# Antibody substitutions against a Spo0A C-terminal domain

A tyrosine on the target's first helix sits among several heavy-chain side chains of the starting antibody Fv. The target is a protein from unclassified Bacillota containing the C-terminal domain of the sporulation initiation factor Spo0A. Every structure and binding outcome here is a computational prediction, with no experimental measurement behind it.

Target sequence: MSDLDDILYQLGVYPTQRGYHITAVAVAIGRQEPEKLQMLTKWLYPAVALRCSCSSAAVERNLRATANRAWDTNSKLVSQIAQRELTGPPTAGDFVWMLCRHLSAQKKGA

Starting Fv: VH: EVKLLESGGGLVQPGGSQKLSCAASGFTFSDYIMSWVRQAPGKGLEWIGEIRVNPRKKNYTPSLKDKFIISRDNAKNTLYLQMSKVRSEDTALYYCARPQKIAPAYWGQGTTLTVSS VL: DIVMTQAAFSNPVTLGTSASISCRSSKSLLSSNGNQFLYWYLQKPGQSPQLLIYQGSNLASGVPDRFSSSGSGTDFTLRISRVEAEDVGVYYCAQGYDPPFTFGGGTKLEIK

Modelled complex:
Amino acid sequence: MSDLDDILYQLGVYPTQRGYHITAVAVAIGRQEPEKLQMLTKWLYPAVALRCSCSSAAVERNLRATANRAWDTNSKLVSQIAQRELTGPPTAGDFVWMLCRHLSAQKKGA
Amino acid sequence: EVKLLESGGGLVQPGGSQKLSCAASGFTFSDYIMSWVRQAPGKGLEWIGEIRVNPRKKNYTPSLKDKFIISRDNAKNTLYLQMSKVRSEDTALYYCARPQKIAPAYWGQGTTLTVSS
Amino acid sequence: DIVMTQAAFSNPVTLGTSASISCRSSKSLLSSNGNQFLYWYLQKPGQSPQLLIYQGSNLASGVPDRFSSSGSGTDFTLRISRVEAEDVGVYYCAQGYDPPFTFGGGTKLEIK
Repeated sequence: MSDLDDILYQLGVYPTQRGYHITAVAVAIGRQEPEKLQMLTKWLYPAVALRCSCSSAAVERNLRATANRAWDTNSKLVSQIAQRELTGPPTAGDFVWMLCRHLSAQKKGA
Repeated sequence: EVKLLESGGGLVQPGGSQKLSCAASGFTFSDYIMSWVRQAPGKGLEWIGEIRVNPRKKNYTPSLKDKFIISRDNAKNTLYLQMSKVRSEDTALYYCARPQKIAPAYWGQGTTLTVSS
Repeated sequence: DIVMTQAAFSNPVTLGTSASISCRSSKSLLSSNGNQFLYWYLQKPGQSPQLLIYQGSNLASGVPDRFSSSGSGTDFTLRISRVEAEDVGVYYCAQGYDPPFTFGGGTKLEIK
């Protein structure tokens, strides 16, 4: 599984869901501007909020809900992407971070 | 090599029940979403539904969800389709499939269910 | 449900020429990632369906590059250059944007 759309499908996150769009924007920004991943509330969430026309609080809530859905749907895959055995759903920030890391790492094996 | 082999078709009376099976090999069955697709004689393809890695998570074509139950037995590498209250329009070739990139990508040869009229 | 619409028949084609098969969806299949959740299948006579194109324009493994797909949003075209006798069959478009996964009605390709 090499692209975000397929990963999200496997995690039960569909294109028609609000969390899908917010996750896709967050991952795109985090991959393009990785420094924003270091300051979620100050840098990442406001940037996502601007692109999605919502508040930073709404970004965090949707990412958290999406991470919870992903965990409930396929916790094995979530743990594989995180590269560790998780005992529960990741935080909103960790969810975005691990997706960004996973997608970037797949390019080196080309 | 991914292999999918459907079985359990045959002749069924209207109002009856039938359970179809799909034996899977060549991959770690428990790691994959699985689906059923059917094709009535001379007609097109109709997606029935899918069962996810968490077997409590399923999606169905809405008109079929009250008639069909998809299940899996990961210990036996087997996907099931339980059908109830069958009607003549359920006569079809039933395919087992493994999705890749969302779409059914690996297909069995199908098993034919015939509902007598 | 997203409805996929195809004509039941294409015009018969001469071997070695190009063919086009059209498909329309009732809703846009374009995701926020810029990917099209559009798929094409070929079902040759007596065979199981074969995935040709996934996620808009990507060729499935083992599919020759004389197959291609174009279009965006709701209108899509499968193009077959240098049609061969083995290309005879029914072509289905399908969508994976929103469950349920749905197929078009199929378009039969015939050789003159």

Numbering is sequential along each chain. That tyrosine, target Y9, contacts heavy-chain I33, E50, R52 and I102, while light-chain CDR-L1 meets target D5, P15, Y20 and H21. Each trial modifies the incumbent, the best design so far, and is compared with it.

## Trial 1: heavy-chain K101N, I102N; light-chain S31Y, N33D

These four substitutions make binding far less likely, by the model, and are dropped. The variant has no reliable pose, so explanations are inferences. Heavy-chain K101N removes a salt bridge to target D3, and I102N puts a polar group where isoleucine lies against target Y9. Light-chain N33D may repel its former hydrogen-bond partner, target D5, while S31Y adds bulk beside target Y20.

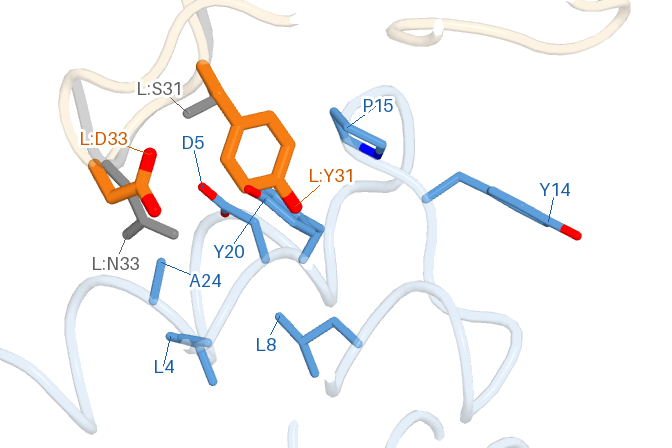
Light-chain N33D and S31Y are overlaid on the earlier pose near target D5 and Y20, with old side chains gray, new ones orange and target residues blue. Dashes in these pictures mark polar contacts in a single prediction; only those that persist from model to model count as bonds in the text.

## Trial 2: heavy-chain I33F, E50I, R52W; light-chain Y97M

The model rates this variant much less likely to bind, and it is discarded. Its placement is uncertain. All three heavy-chain substitutions alter the surroundings of target Y9, enlarging its I33 neighbour and replacing the hydrogen-bonding side chains of E50 and R52. Light-chain Y97M removes a ring from target P15 and T16. Their effects cannot be separated.

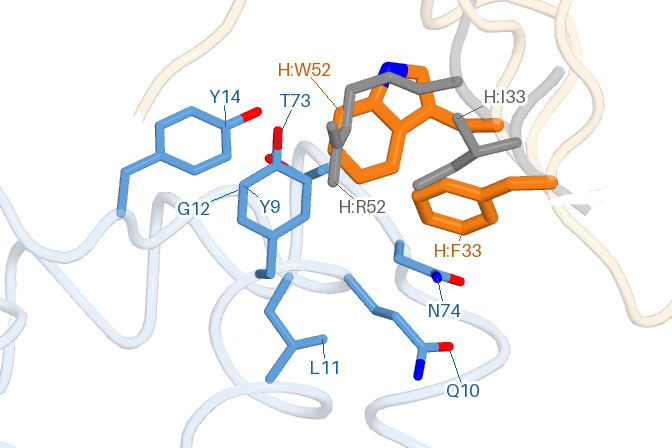
Heavy-chain R52W and I33F are shown with target Y9, Q10 and Y14.

## Trial 3: heavy-chain I33L; light-chain S31Y, S32H, D98S

Predicted likelihood of binding falls sharply, and the incumbent stays. No dependable pose emerges. Two rings replace the light-chain serines beside target Y20 and H21, possibly crowding them. Light-chain D98S shortens a hydrogen-bond partner of target T16, and heavy-chain I33L reshapes a contact with target Y9.

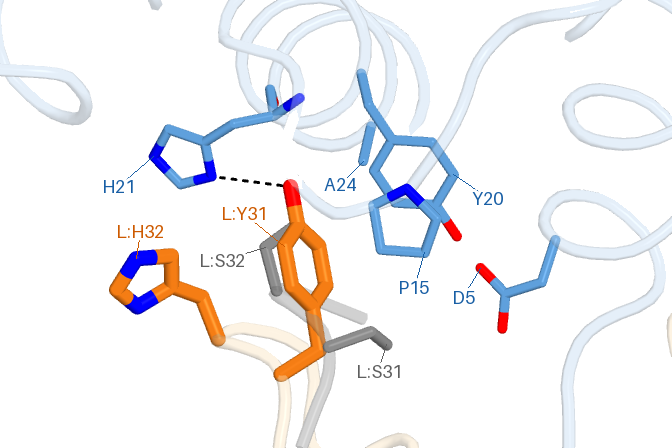
Light-chain S31Y and S32H appear near target Y20, H21 and A24.

## Trial 4: light-chain N33Y, Q55N

This pair is far less likely to bind, by the model, and is rejected. The model cannot place it with confidence. Light-chain N33 hydrogen-bonds to both target D5 and Y20, an arrangement a bulky tyrosine probably cannot reproduce. Light-chain Q55 only grazes target D3 and D5, but its shortening may also contribute.

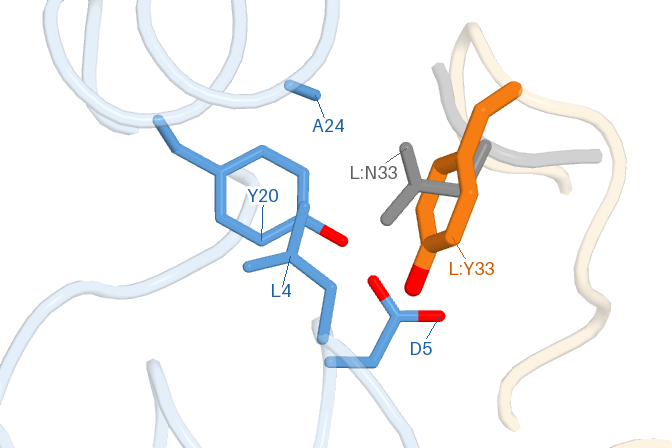
Light-chain N33Y is superimposed on the earlier pose beside target L4, D5 and Y20.

## Trial 5: heavy-chain I33S, K57N, K101R; light-chain S32E

By the model, this set is less likely to bind, so it is not kept. Its pose is unresolved. Heavy-chain I33S removes nonpolar surface from target Y9, and light-chain S32E brings a charge to target H21. The other substitutions replace heavy-chain lysines that brush target D72 and T73 or pair with target D3. No single cause is established.

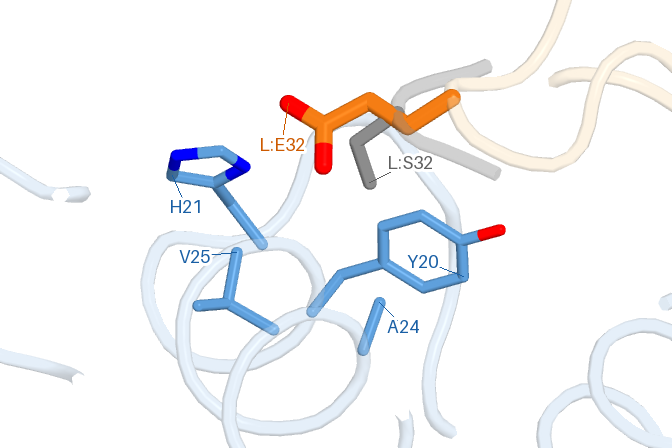
Light-chain S32E is drawn with target Y20, H21 and A24.

## Trial 6: heavy-chain K57V; light-chain S32L

The pair is more likely to bind, by the model, and becomes the incumbent. Heavy-chain V57 rests against target T73, which the lysine scarcely reached. Light-chain L32 extends the serine's contact with target H21 to Y20, and neighbouring S31 gains a hydrogen bond to target D5. Better nonpolar packing is a plausible explanation, although neither substitution is tested alone.

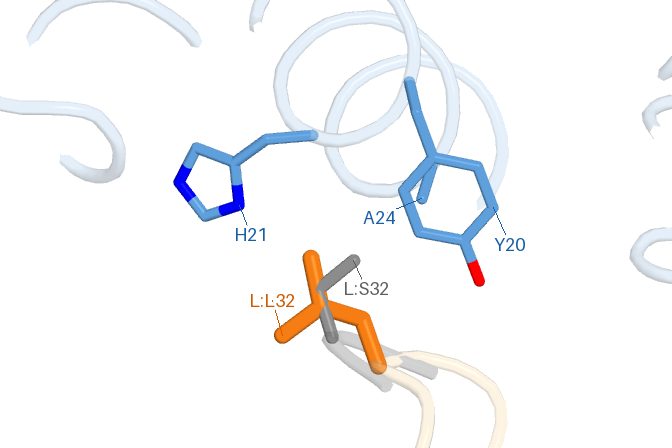
Light-chain S32L is shown beside target Y20, H21 and A24.

## Trial 7: heavy-chain R52N, K101R; light-chain K27L, Y97S

Binding becomes more likely in the model, and all four substitutions are carried forward. Heavy-chain N52 gives up the arginine's hydrogen bonds to target Y9 and Y14 and lies against target T73. Heavy-chain N54 also settles against T73, and E50 against Y9, suggesting that the smaller residue allows a closer fit.

Heavy-chain R101, like the lysine in the incumbent, makes only marginal contact. Light-chain L27 has no stable partner, S97 loses most of the tyrosine's contact with target P15 and T16, and N33 loses its bond to target Y20. The contacts therefore explain the gain only in part.

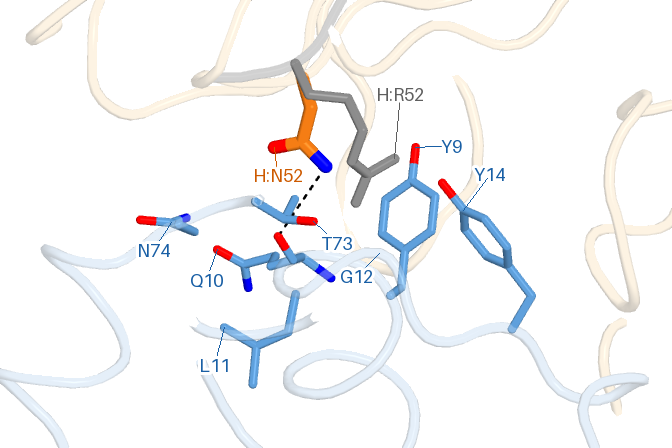
Heavy-chain R52N appears among target Y9, Q10, Y14 and T73.

## Trial 8: heavy-chain N54I

This single substitution leaves the Fv far less likely to bind, by the model, and is dropped. Heavy-chain N54 hydrogen-bonds to the backbone of target D72 and contacts T73. Isoleucine cannot make that side-chain bond and instead meets target N74 and K76. The pose moves, and heavy-chain D31 loses its salt bridge to K76 while contacts form at target Q10 and D6. The asparagine appears to hold CDR-H2 in register.

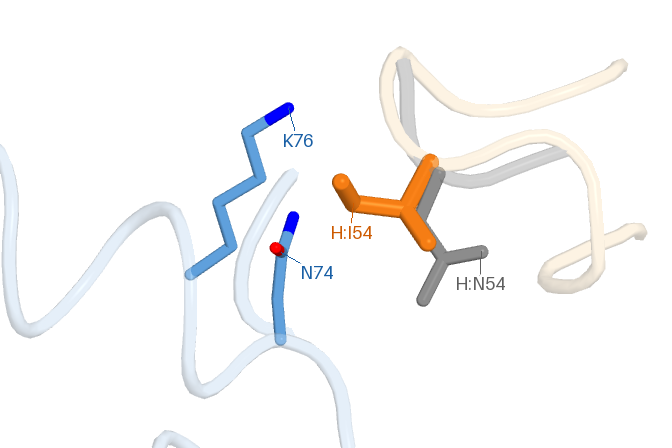
Heavy-chain N54I is shown near target N74 and K76, with the old binder laid onto the new pose.

## Trial 9: heavy-chain V53P, V57L

The model finds binding much less likely, and both valines stay. Heavy-chain P53 largely loses the valine's contact with target N74, whereas L57 still meets target T73. The Fv shifts, gaining contacts with target D6, P15 and Y20 but losing CDR-L1 contacts with L4, D5 and A24. Proline may distort CDR-H2, though the larger leucine could share responsibility.

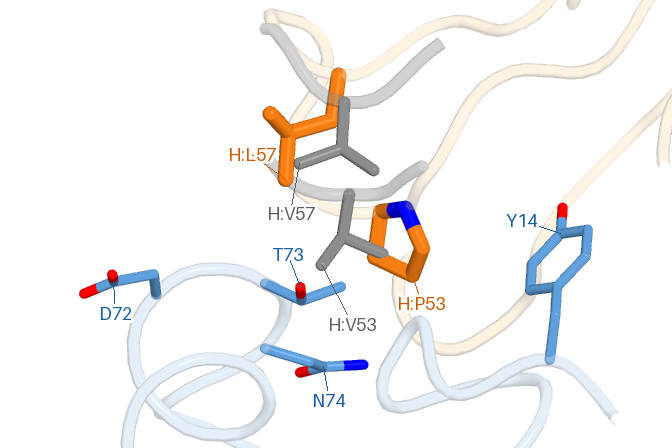
Heavy-chain V57L and V53P are drawn with target D72, T73 and N74.

## Trial 10: heavy-chain R101K; light-chain S97L

This variant is about as likely to bind as the incumbent, by the model, and is not adopted. Heavy-chain K101 forms a salt bridge to target D3, where arginine only skims D6. Light-chain L97 covers target P15 and T16 more fully than serine. CDR-L1 meanwhile loses contacts with target L4, D5 and A24, which may cancel those gains.

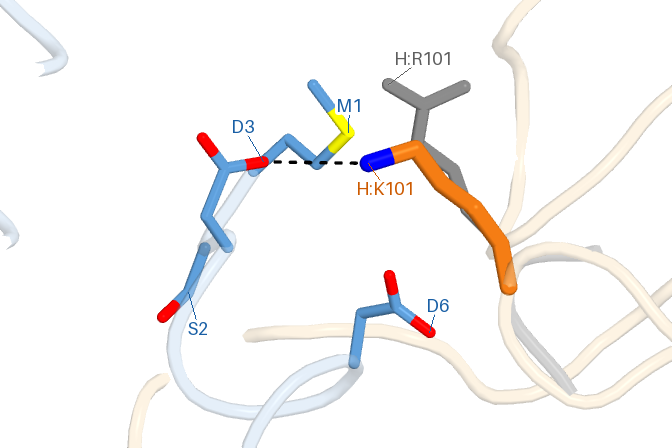
Heavy-chain R101K is shown near target D3 and D6.

## Trial 11: heavy-chain V53H

With histidine here, the modelled likelihood of binding drops steeply, and valine is retained. Heavy-chain H53 still contacts target N74, but the pose changes. Heavy-chain N52 and N54 leave target T73, and N54 loses its bond to the D72 backbone. New contacts at target D6, P15 and Y20 evidently do not compensate. Together with the proline variant, this suggests a position sensitive to side-chain shape.

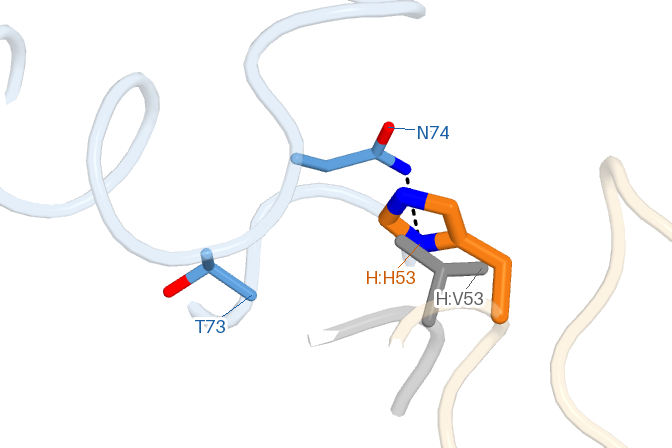
Heavy-chain V53H appears beside target T73 and N74.

## Trial 12: light-chain G96L

The leucine variant is more likely to bind, by the model, and replaces the incumbent. Neither residue consistently touches the target in this comparison. Elsewhere, heavy-chain N54 gains a hydrogen bond and R56 a salt bridge to target D72, and I102 reaches target D6. The effect seems indirect, perhaps from filling space or stiffening CDR-L3.

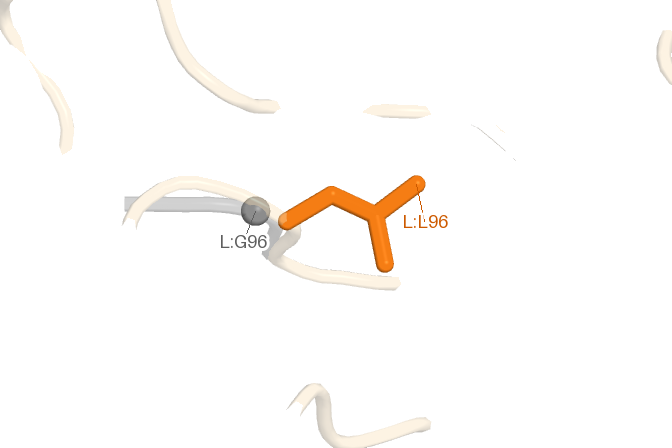
Light-chain G96L is shown with no target residue close enough to draw.

## Trial 13: heavy-chain R101E

The charge reversal makes binding more likely, by the model, and is kept. In the incumbent, heavy-chain R101 lies against target M1 and hydrogen-bonds to its backbone. E101 instead bonds to target S2 and contacts S2 and D6, despite sharing D6's negative charge. Light-chain N33 regains its bond to target Y20, D98 reaches Y14, and L96 meets Y9 as F101 leaves it. Local fit appears to outweigh charge pairing here.

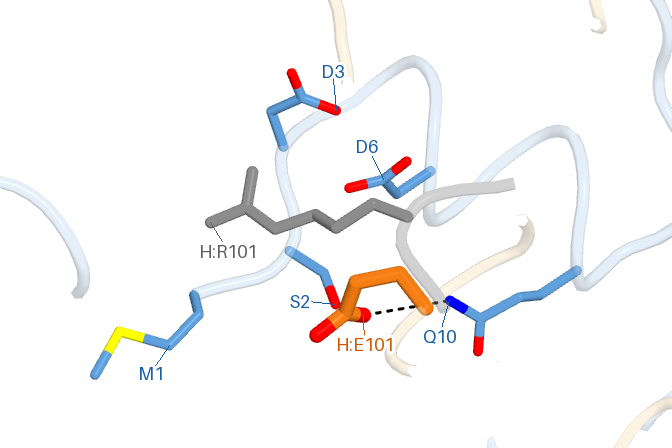
Heavy-chain R101E is drawn with target M1, S2, D3 and D6.

## Trial 14: heavy-chain N59W, I102T; light-chain F37E, D98S

These substitutions are rejected, as the model considers the variant far less likely to bind. It yields no trustworthy pose. Heavy-chain N59W replaces a hydrogen-bond partner of target Y14, and I102T reduces nonpolar surface against target D6 and Y9. Light-chain F37E puts an acid beside target D5 and P15, while D98S endangers two hydrogen bonds to target T16. Any of these could matter.

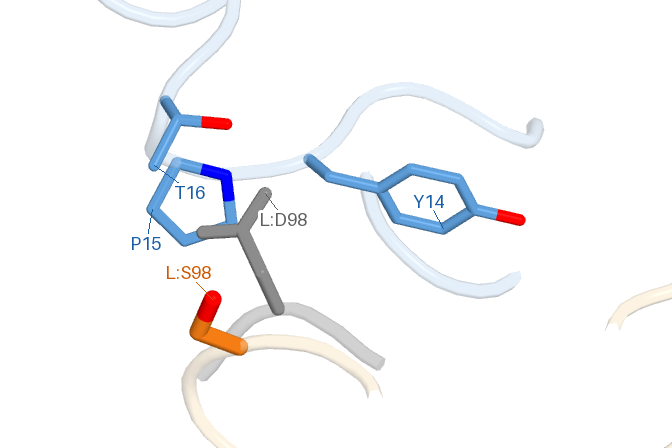
Light-chain D98S is overlaid on the earlier pose near target Y14, P15 and T16.

## Trial 15: light-chain S97I

Isoleucine makes the Fv less likely to bind, by the model, so serine stays. Light-chain I97 sits against target P15, which serine barely reaches. However, light-chain D98 loses contact with target Y14 and P15, and L32 with target A24. As with leucine earlier, added contact at this position seems to come at the expense of other light-chain contacts.

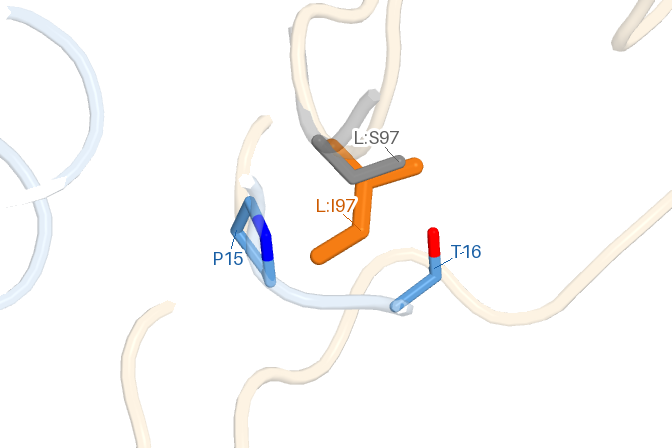
Light-chain S97I is shown beside target P15 and T16.

## Trial 16: heavy-chain D31N

The predicted likelihood of binding is essentially unchanged, and the incumbent stands. Heavy-chain N31 trades the aspartate's salt bridge with target K76 for a hydrogen bond, and heavy-chain S30 adds another. Neutral polar partners appear sufficient for this lysine.

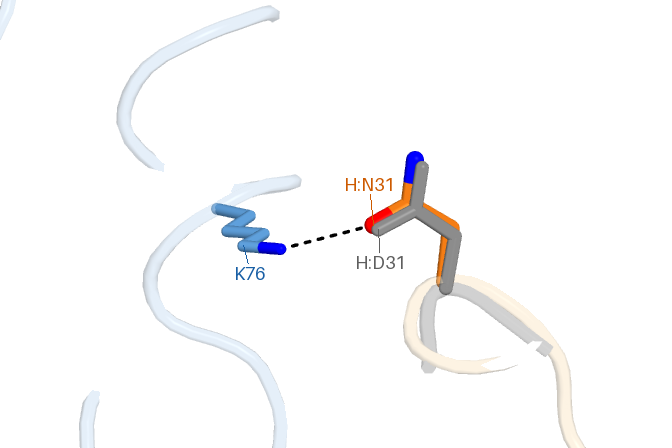
Heavy-chain D31N appears with target K76.

## Final design

The best design comes from trial 13. It carries heavy-chain R52N, K57V and K101E with light-chain K27L, S32L, G96L and Y97S. By the model, it is far more likely to bind than the starting Fv, and its interface is predicted with confidence.

Final Fv: VH: EVKLLESGGGLVQPGGSQKLSCAASGFTFSDYIMSWVRQAPGKGLEWIGEINVNPRVKNYTPSLKDKFIISRDNAKNTLYLQMSKVRSEDTALYYCARPQEIAPAYWGQGTTLTVSS VL: DIVMTQAAFSNPVTLGTSASISCRSSLSLLSLNGNQFLYWYLQKPGQSPQLLIYQGSNLASGVPDRFSSSGSGTDFTLRISRVEAEDVGVYYCAQLSDPPFTFGGGTKLEIK

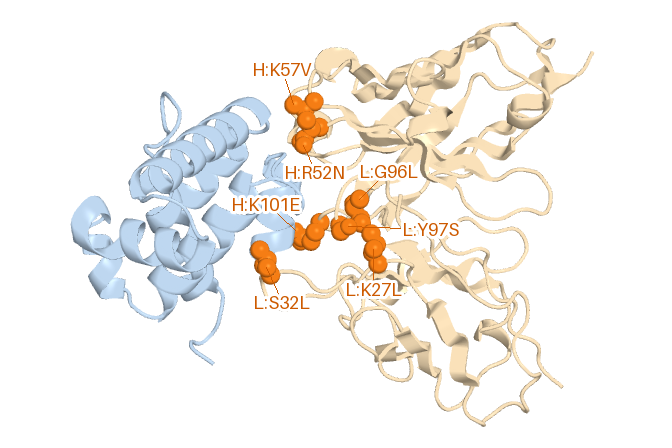
The final complex shows the target in pale blue, the binder in pale orange and side chains that differ from the start as orange spheres.

## What the predictions favor

The predictions favor enclosing target Y9 with nonpolar heavy-chain I33 and I102 and light-chain L96 and P99, while heavy-chain E50 supplies a hydrogen bond. Target D72 through N74 suits a compact CDR-H2, with asparagines at heavy-chain 52 and 54 and valines at 53 and 57. Single substitutions support N54 and V53 most directly.

Target D5 is met by neutral hydrogen-bond donors at light-chain S31, N33 and N35, and the Y20, H21 and A24 patch by light-chain L32. Heavy-chain N59 and light-chain D98 provide polar partners for target Y14 and T16. Support for these positions comes from contacts and combined substitutions. Salt bridges appear dispensable at heavy-chain 31, which accepts asparagine, and at heavy-chain 101, where glutamate is preferred to arginine.

The predictions argue against isoleucine at heavy-chain 54, histidine at heavy-chain 53 and isoleucine at light-chain 97. Less certainly, they discourage new rings at light-chain 31 through 33, acids facing target D5, and polar replacements for the isoleucines against target Y9.